Side-chain changes in a nanobody against a BLUF domain-containing protein

The starting design was a 124-residue nanobody that had no reliably modeled position on its target, a BLUF domain-containing protein from Aequorivita. All structures and effects on binding described here were computed, and none was tested experimentally.

Target sequence: MNDLGLITRGFFYLYIRMEHTICYLSKEAEALKDSELESLFKFIVAMNPTLNISGALLYNNNFFLQVLEGKKEIIKELFAKIRKDKRHKDILMILDQKIENRIFENYEANFSIMKTKKDIEKLNTYLSHYDFENKYPKNIKTLIEPFLL

Starting nanobody: ELQLVESGGGLVQAGGSLTVSCAASGRIDGYNFIGWSRQAPGKERELVAGILLNRNPIYADSVKGRFTISRDNAKNTLYLQMNSLKPEDTAMYYCAAGTFTLRSRSFLDDIAYWGQGTQVTVSG

Folding the sequences together gives this model.
């Protein structure tokens, strides 16, 4: 008779499912040099795996669209630094919510930089394999539509 | 063809609340964005809040948690509830509709229709 075992397993199950996403759109503050962009992308690709963050960054000369997935405290701390980064401005918050499951964890080495329409078309095809009842992948698919025309 | 008419602006004390409305006449279904921008004296016009792709509310970081956008499809009307107002929220507020492709240089370059604006002044 171990009523605590059932409660403990249910409680542990809830903690495992407490993943979080932040999604935002922002404008490039000043035109970045190619070297500055390469440094930024290299830093993101190097740092995000060490923090167990998955997601994507879409960049087209004027805009950043970023999706971050991970533990809430970790991605909130990262976003606090992103908000203060002078390379972008006019941040539009799109998602800041709990998620049951990550969608980028097994996509393009868990975090990808997308610069071309072909990059975004590949993501769109990947997202089409999720059920339309799954709200989070559906929201991301909807958000990338402007990049596809 | 599409006309956007704002109302509800006025003078309010800091910490107060105000709701502005945008009545649309004409077809909105050809646009993927409807929302609000604002322009303070001497500043560039900026997006404040909107509904992207007919479902996703988006907010400028400076207003998130204080402003709430909503839409009444039966009345073809967009609302912006502004709470915890600050003097820096003082601006002319414009209703806007357009088609964001994110290939333009600015969010505002994709706006096809602007309202005339409604003044919000936050004193204190």
């Amino acid at each position: 008779m171990n009523d605590l075992g059932l409660i403990t397993r249910g409680f542990f199950y809830l903690y495992i499912r407490m993943e979080h996403t932040i999604c935002y759109l922002s404008k490039e503050a000043e035109a970045l040099k190619d070297s500055e962009l390469e440094s930024l992308f290299k830093f993101i690709v190097a740092m995000n795996p060490t923090l167990n963050i998955s997601g994507a960054l879409l960049y087209n000369n004027n805009f950043f669209l970023q999706v971050l997935e991970g533990k809430k405290e970790i991605i909130k701390e990262l976003f606090a630094k992103i908000r203060k980064d002078k390379r972008h401005k006019d941040i539009l918050m799109i998602l800041d919510q709990k998620i049951e499951n990550r969608i980028f964890e097994n996509y393009e080495a868990n975090f990808s930089i997308m610069k071309t329409k072909k990059d975004i078309e590949k993501l769109n095809t990947y997202l089409s394999h999720y059920d339309f009842e799954n709200k989070y992948p559906k929201n991301i698919k909807t958000l990338i539509e402007p990049f596809l025309l | 063809e599409l006309q956007l008419v704002e109302s509800g602006g006025g003078l309010v004390q800091a910490g107060g609340s105000l709701t502005v409305s945008c009545a649309a006449s004409g077809r909105i279904d050809g646009y993927n964005f409807i929302g609000w921008s604002r322009q303070a004296p001497g500043k560039e016009r900026e997006l404040v809040a909107g509904i992207l792709l007919n479902r996703n509310p988006i907010y400028a970081d400076s207003v998130k948690g204080r402003f709430t956008i909503s839409r009444d499809n039966a009345k073809n009307t967009l609302y912006l509830q502004m709470n915890s107002l600050k003097p820096e929220d003082t601006a002319m507020y414009y209703c806007a509709a357009g088609t964001f492709t994110l290939r333009s240089r600015s969010f505002l370059d994709d706006i096809a229709y602007w309202g005339q604006g409604t003044q919000v002044t936050v004193s204190g």

Residues were numbered sequentially along each chain, not by an antibody scheme. Each mutant was made from the best design so far and compared with it.

The first mutant combined S106G and F107S in CDR3, the binder's third complementarity-determining loop. Against the target, it was predicted to perform worse than the starting design. Neither version could be placed with confidence, so contacts offered no explanation, and the pair was dropped.

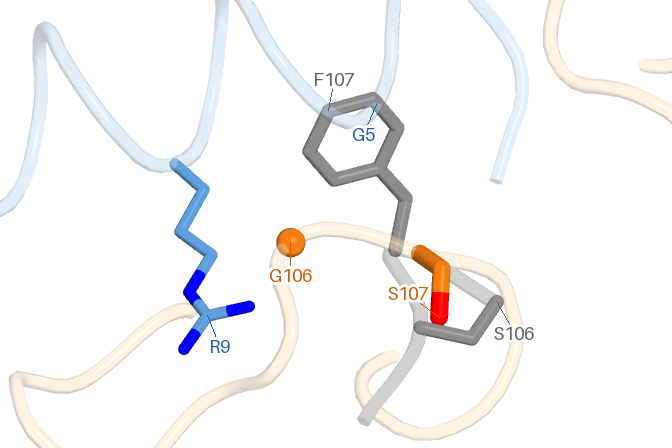
S106G and F107S with target Gly5 and Arg9, the earlier binder overlaid on the mutant's pose; old side chains are gray, new ones orange and target residues blue. Here and below, any dashes link polar atoms that lie close in one sampled model; the text goes by what most predictions agree on, which may be fewer bonds.

The S104W mutant, also in CDR3, was computed to have impaired binding. Its placement was just as uncertain, leaving the effect of the bulky indole ring unexplained. The starting design stayed.

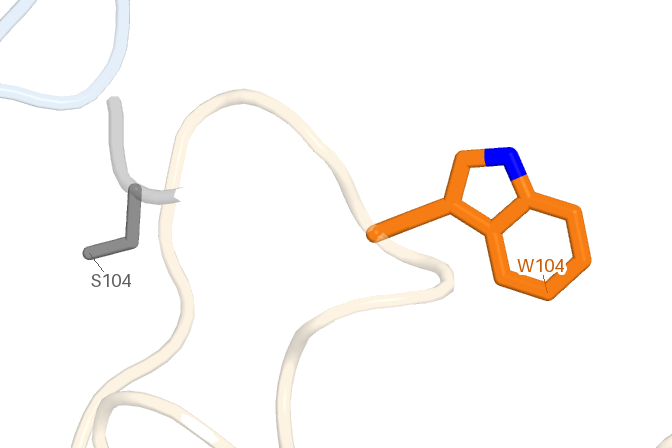
S104W, with the earlier binder overlaid on the mutant's pose.

With N56I in CDR2, the modeled interaction gained greatly in strength over the starting design. The binder now took up a defined position, with its Ile56 against Asn139, Thr142 and Leu143 on a target helix. Isoleucine is close to asparagine in size but nonpolar, and probably made a better partner for the threonine methyl group and the leucine side chain. N56I was carried forward.

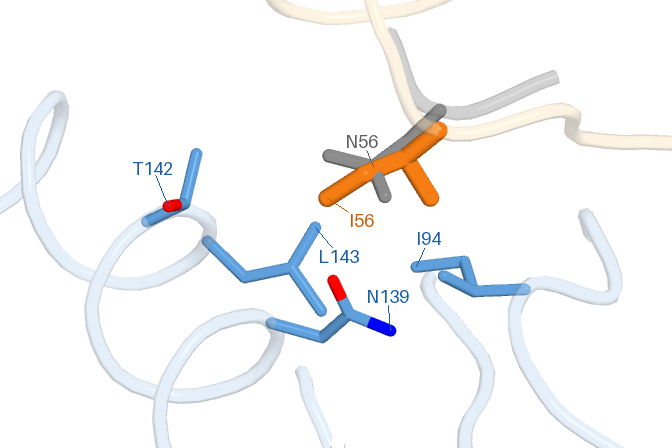
N56I with target Ile94, Asn139, Thr142 and Leu143.

L53N, in CDR2, was predicted to leave the binder holding the target more tightly. Both leucine and asparagine rested against target Thr142, so the contacts did not reveal why the polar side chain was preferred. The mutation was kept.

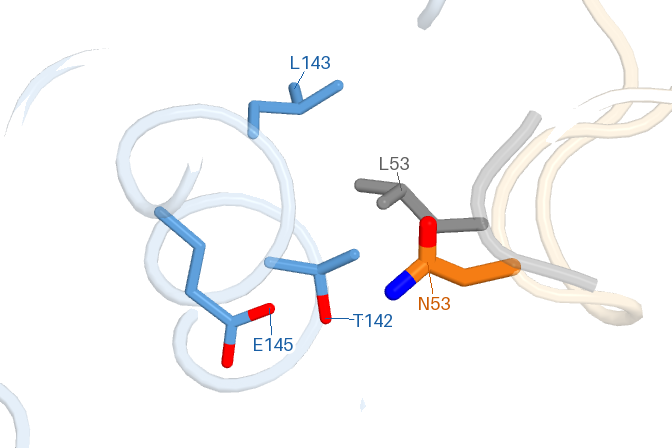
L53N with target Thr142, Leu143 and Glu145.

When the binder took on L102E in CDR3, its predicted engagement was severely impaired. Binder Leu102 had nestled among target Leu25, Phe63, Pro146 and Phe147, its backbone hydrogen-bonded to target Asn61. Glutamate retained only the Phe147 contact. Binder Asn53 gained a hydrogen bond to the target backbone at Thr142, while binder Arg103 lost its bond at Leu149. A carboxylate is costly to remove from water, which probably made it a poor match for this hydrophobic patch. Leucine stayed.

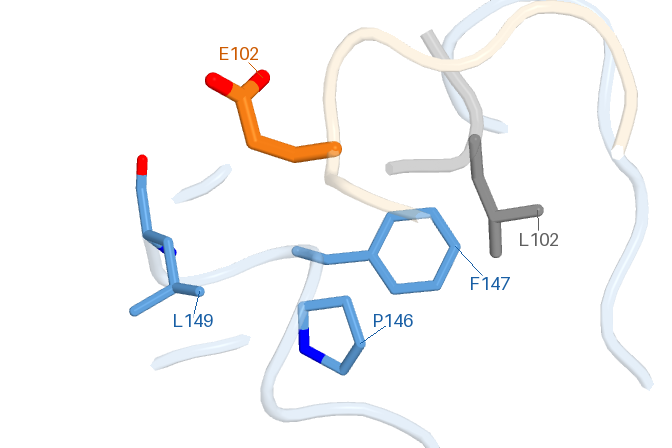
L102E with target Pro146, Phe147 and Leu149, the earlier binder overlaid on the mutant's pose.

For predicted binding, the CDR2 pair R55T and Y59L was roughly neutral. Binder Arg55 had hydrogen-bonded to target Asn139 and Thr142 while lying against the similarly charged Lys138, whereas threonine only grazed Thr142. Binder position 59 kept its backbone-to-backbone hydrogen bond with target Met93, and binder Lys64 gained a salt bridge to target Asp96. That bridge and reduced charge repulsion may have offset the lost bonds. The pair was not adopted.

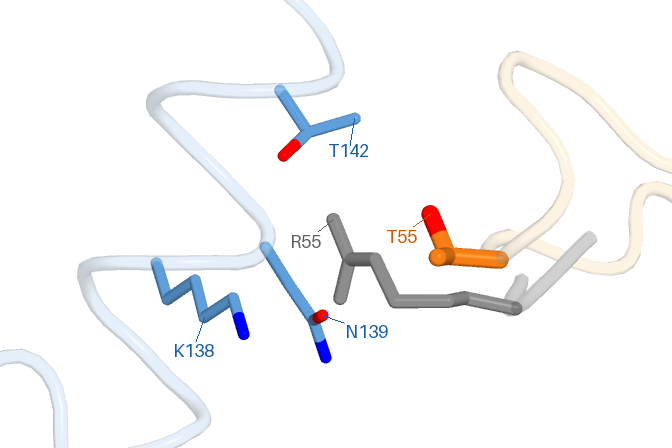
R55T with target Lys138, Asn139 and Thr142.

The CDR3 mutant R103Y was predicted to perform far worse than the best design so far. Binder Arg103 had leaned on target Leu149 and hydrogen-bonded to its backbone; tyrosine bonded to the backbone of target Phe147 instead. The backbone hydrogen bonds of binder positions 102 and 103 also moved from target Asn61 to Asn60 and Asn62, respectively. The rigid ring may have pulled the loop out of alignment, and arginine was retained.

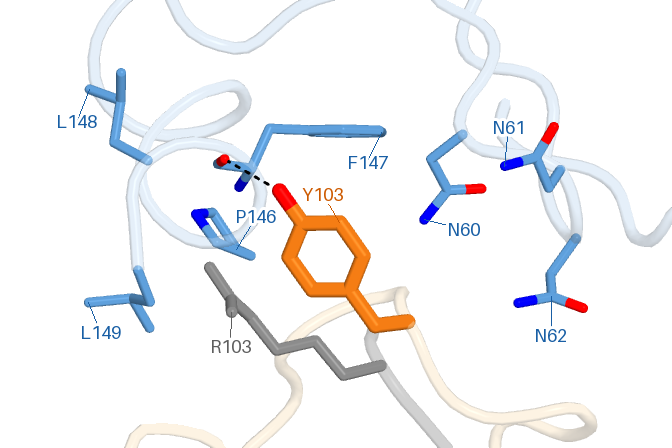
R103Y with target Asn60, Asn61, Asn62 and Pro146 through Leu149.

In the S104R mutant, computed binding was improved. The binder's serine had brushed target Lys27 and Phe63, and arginine merely brushed Phe63. Elsewhere, binder Phe107 gained contact with target Ser26, and binder Arg103 lost its backbone bond to target Asn61. These shifts did not clearly explain the gain, at a position where tryptophan had earlier fared worse. S104R was carried forward.

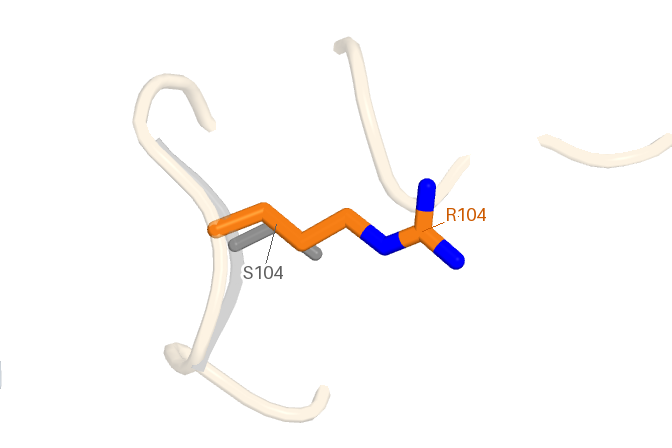
S104R in close-up.

With I56T in CDR2 and T99A in CDR3, the modeled interaction lost a great deal of strength. Binder Ile56 had sat against target Asn139 and Thr142, but threonine only skimmed target Ile94 and Asn139, and the binder's neighboring Arg55 lost its hydrogen bonds to the helix. Binder position 99 made no lasting target contact in either form. The smaller, more polar residue at 56 was thus the likelier cause, although an effect of T99A on loop shape could not be excluded. Both were discarded.

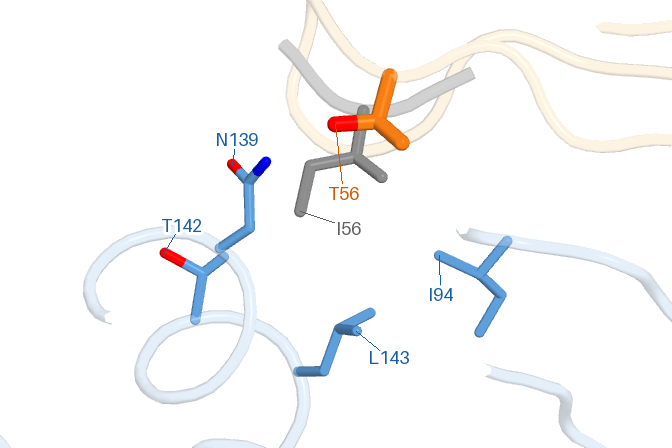
I56T with target Ile94, Asn139, Thr142 and Leu143.

Together, I58M in CDR2 and T101M in CDR3 were predicted to tighten binding. Binder Met58 kept isoleucine's contact with Ile94 on a target strand and also reached Leu92. Binder Met101 settled against target Leu149, whereas threonine had scarcely met target Pro146. Binder Leu52 and Phe100 also gained contacts with target Thr142 and Leu25, respectively. The long, flexible methionines plausibly covered more nonpolar surface, though neither could be credited alone. Both were kept.

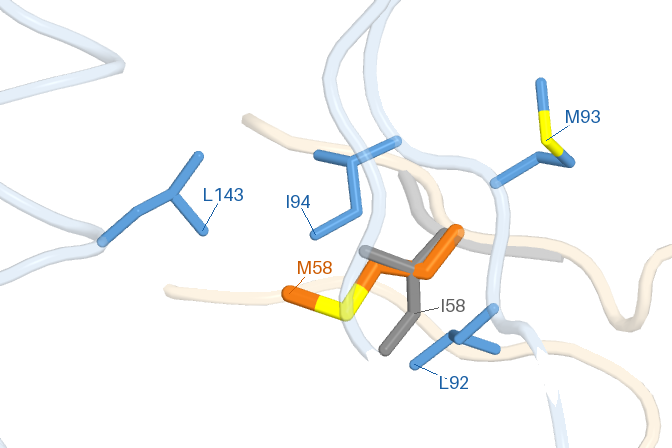
I58M with target Leu92, Met93, Ile94 and Leu143.

When the binder took on F100M and F107Q in CDR3, its expected engagement was greatly impaired. Binder Phe100 had spanned target Leu25, Leu143 and Pro146, while methionine hardly reached Pro146. Binder Gln107 still met target Phe63 and Leu92, but offered them a polar amide in place of a ring. Elsewhere, binder Leu47 lost target Leu92, binder Leu52 moved from target Thr142 to Leu143, and binder Asn53 hydrogen-bonded to target Glu145. Lost aromatic packing was a likely cause, with each mutation's share unknown. Both phenylalanines stayed.

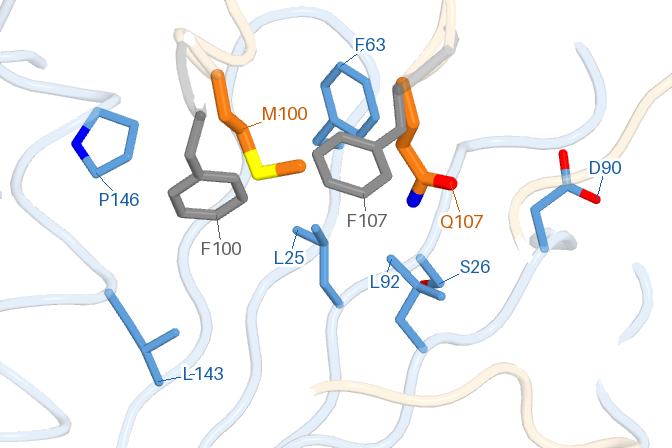
F100M and F107Q with target Leu25, Phe63, Leu92, Leu143 and Pro146.

For predicted binding, R55L was detrimental. Leucine touched target Lys138 and Thr142 without charge repulsion, but could not make arginine's hydrogen bonds. Binder Leu52 gained contact with target Leu143 and binder Asn53 bonded to target Glu145, yet binder Phe100 lost target Leu25. The missing bonds may have mattered more here than in the R55T and Y59L mutant, which had gained a salt bridge. R55L was dropped.

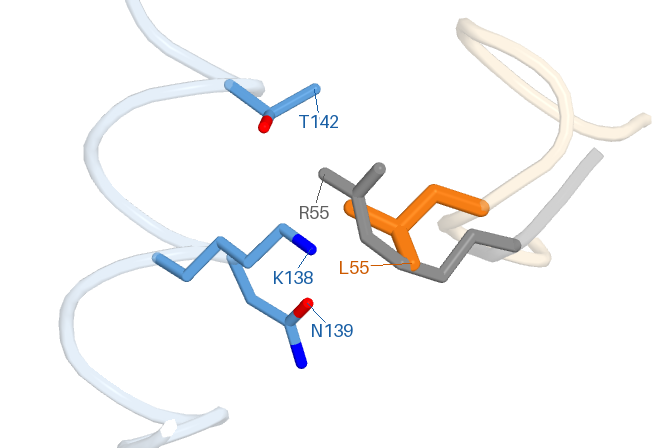
R55L with target Lys138, Asn139 and Thr142.

The mutant with I56N and M58I, restoring two starting residues in CDR2, was predicted to perform far worse than the best design so far. Binder Asn56 made only glancing contact with target Asn139 and Thr142, binder Ile58 kept target Ile94 but lost Leu92, and binder Leu52 left target Thr142. This agreed with the earlier signs that nonpolar packing mattered at 56 and 58. Neither reversal was kept.

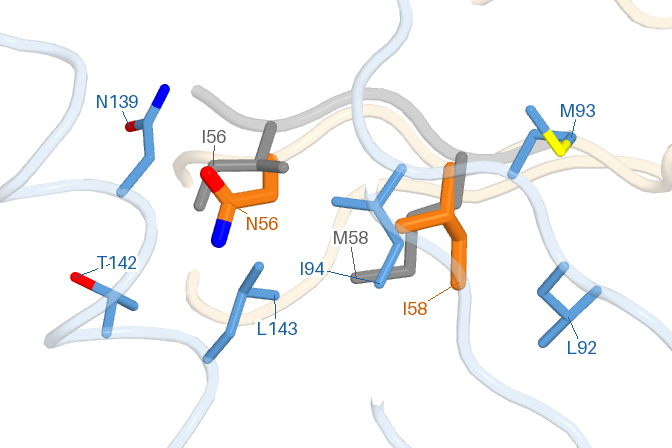
I56N and M58I with target Leu92, Met93, Ile94, Asn139, Thr142 and Leu143.

In the CDR2 mutant P57W, computed binding was severely impaired. Binder Pro57 had lightly touched target Met93 and Ile94. Tryptophan lay against target Leu143 and Pro146 and hydrogen-bonded to the backbone of Thr142, but the whole binder sat differently. Proline may have shaped the loop, or the large ring may not have fitted the earlier arrangement. Proline stayed.

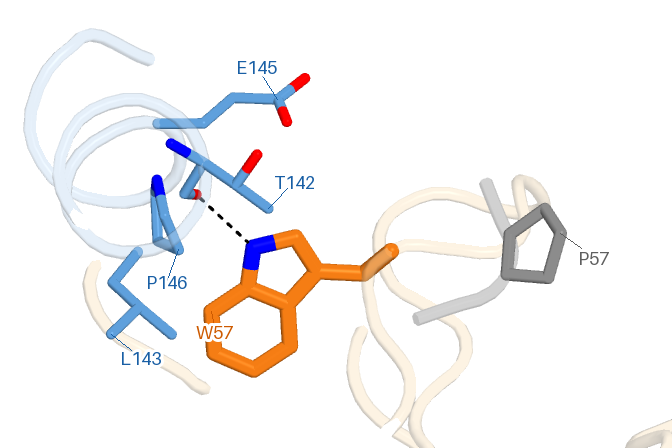
P57W with target Thr142, Leu143, Glu145 and Pro146, the earlier binder overlaid on the mutant's pose.

With R55V, the modeled interaction lost strength against the best design so far. The short valine only grazed target Asn139, giving up arginine's hydrogen bonds and its contact with target Lys138. Contacts elsewhere changed as they had with R55L, again suggesting that the lost bonds went without enough compensation. Arginine was retained.

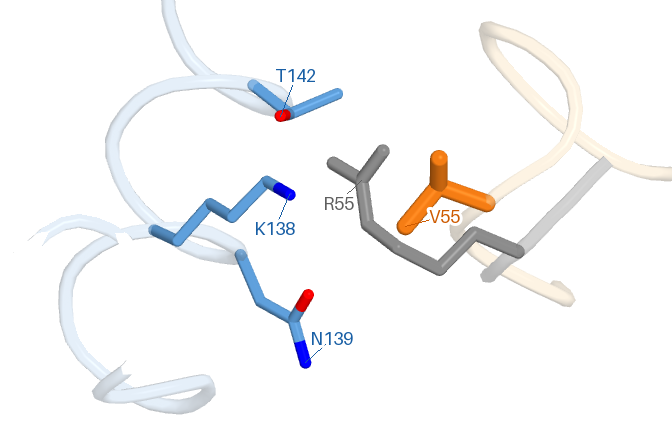
R55V with target Lys138, Asn139 and Thr142.

F107D, in CDR3, was predicted to leave the binder holding the target far less tightly. Binder Phe107 had covered target Phe63 and Leu92, whereas aspartate found no stable partner. The binder shifted, bringing its Phe33 to target Leu92 and its Leu47 to target Asp90, while its Leu52 lost target Thr142 and its Arg55 lost the bond to target Asn139. A short, charged side chain probably could not replace the ring on this nonpolar surface. The mutation was rejected.

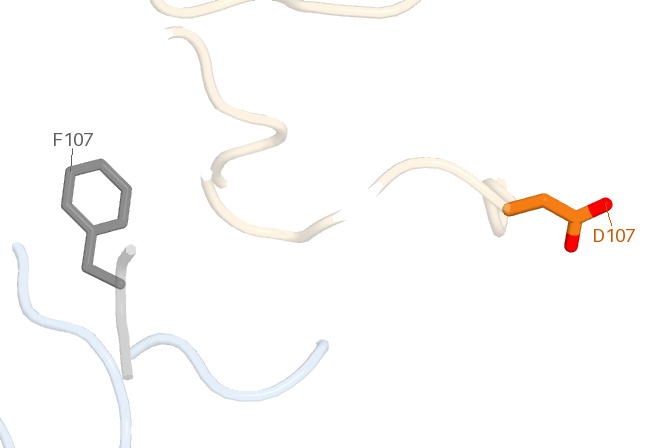
F107D, with the earlier binder overlaid on the mutant's pose.

The best design overall carried L53N, N56I, I58M, T101M and S104R. It had a confidently modeled interface and was predicted to bind far better than the starting design.

Final nanobody: ELQLVESGGGLVQAGGSLTVSCAASGRIDGYNFIGWSRQAPGKERELVAGILNNRIPMYADSVKGRFTISRDNAKNTLYLQMNSLKPEDTAMYYCAAGTFMLRRRSFLDDIAYWGQGTQVTVSG

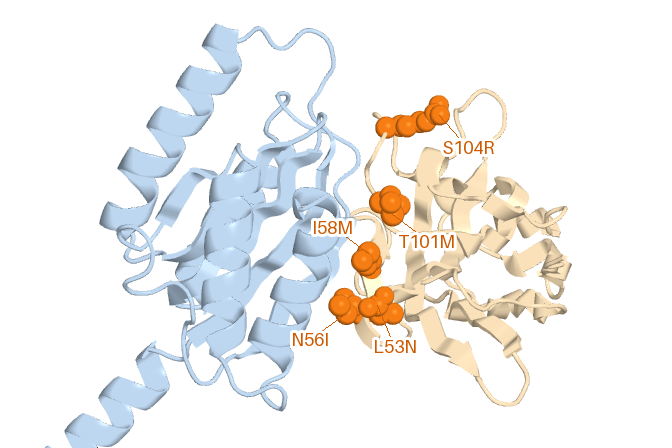
The final complex, with the target pale blue, the binder pale orange and the side chains that differ from the start as orange spheres.

The predictions favored a binder that covered this target's nonpolar surface with both CDR2 and CDR3. In CDR2, that meant isoleucine at 56 against the target helix and, tested only in paired changes, methionine at 58 against the strand. In CDR3, it meant leucine at 102 and aromatic rings at 100 and 107 over target Leu25, Phe63, Leu92, Leu143, Pro146 and Phe147, with methionine at 101 on target Leu149. The evidence for 100 and 101 also came only from pairs.

Polar contacts completed the modeled interface. Binder Arg55 hydrogen-bonded to target Asn139 and Thr142, the binder's framework Asp61 formed a salt bridge with target Arg83, and the backbones of binder Tyr59, Asp61, Leu102 and Arg105 added hydrogen bonds. The predictions also favored binder Arg103, Asn53 and Arg104, the last two without a clear structural reason. They disfavored acidic residues at binder positions 102 and 107, small polar residues at 56, leucine or valine at 55, tyrosine at 103, and tryptophan at 57 or 104.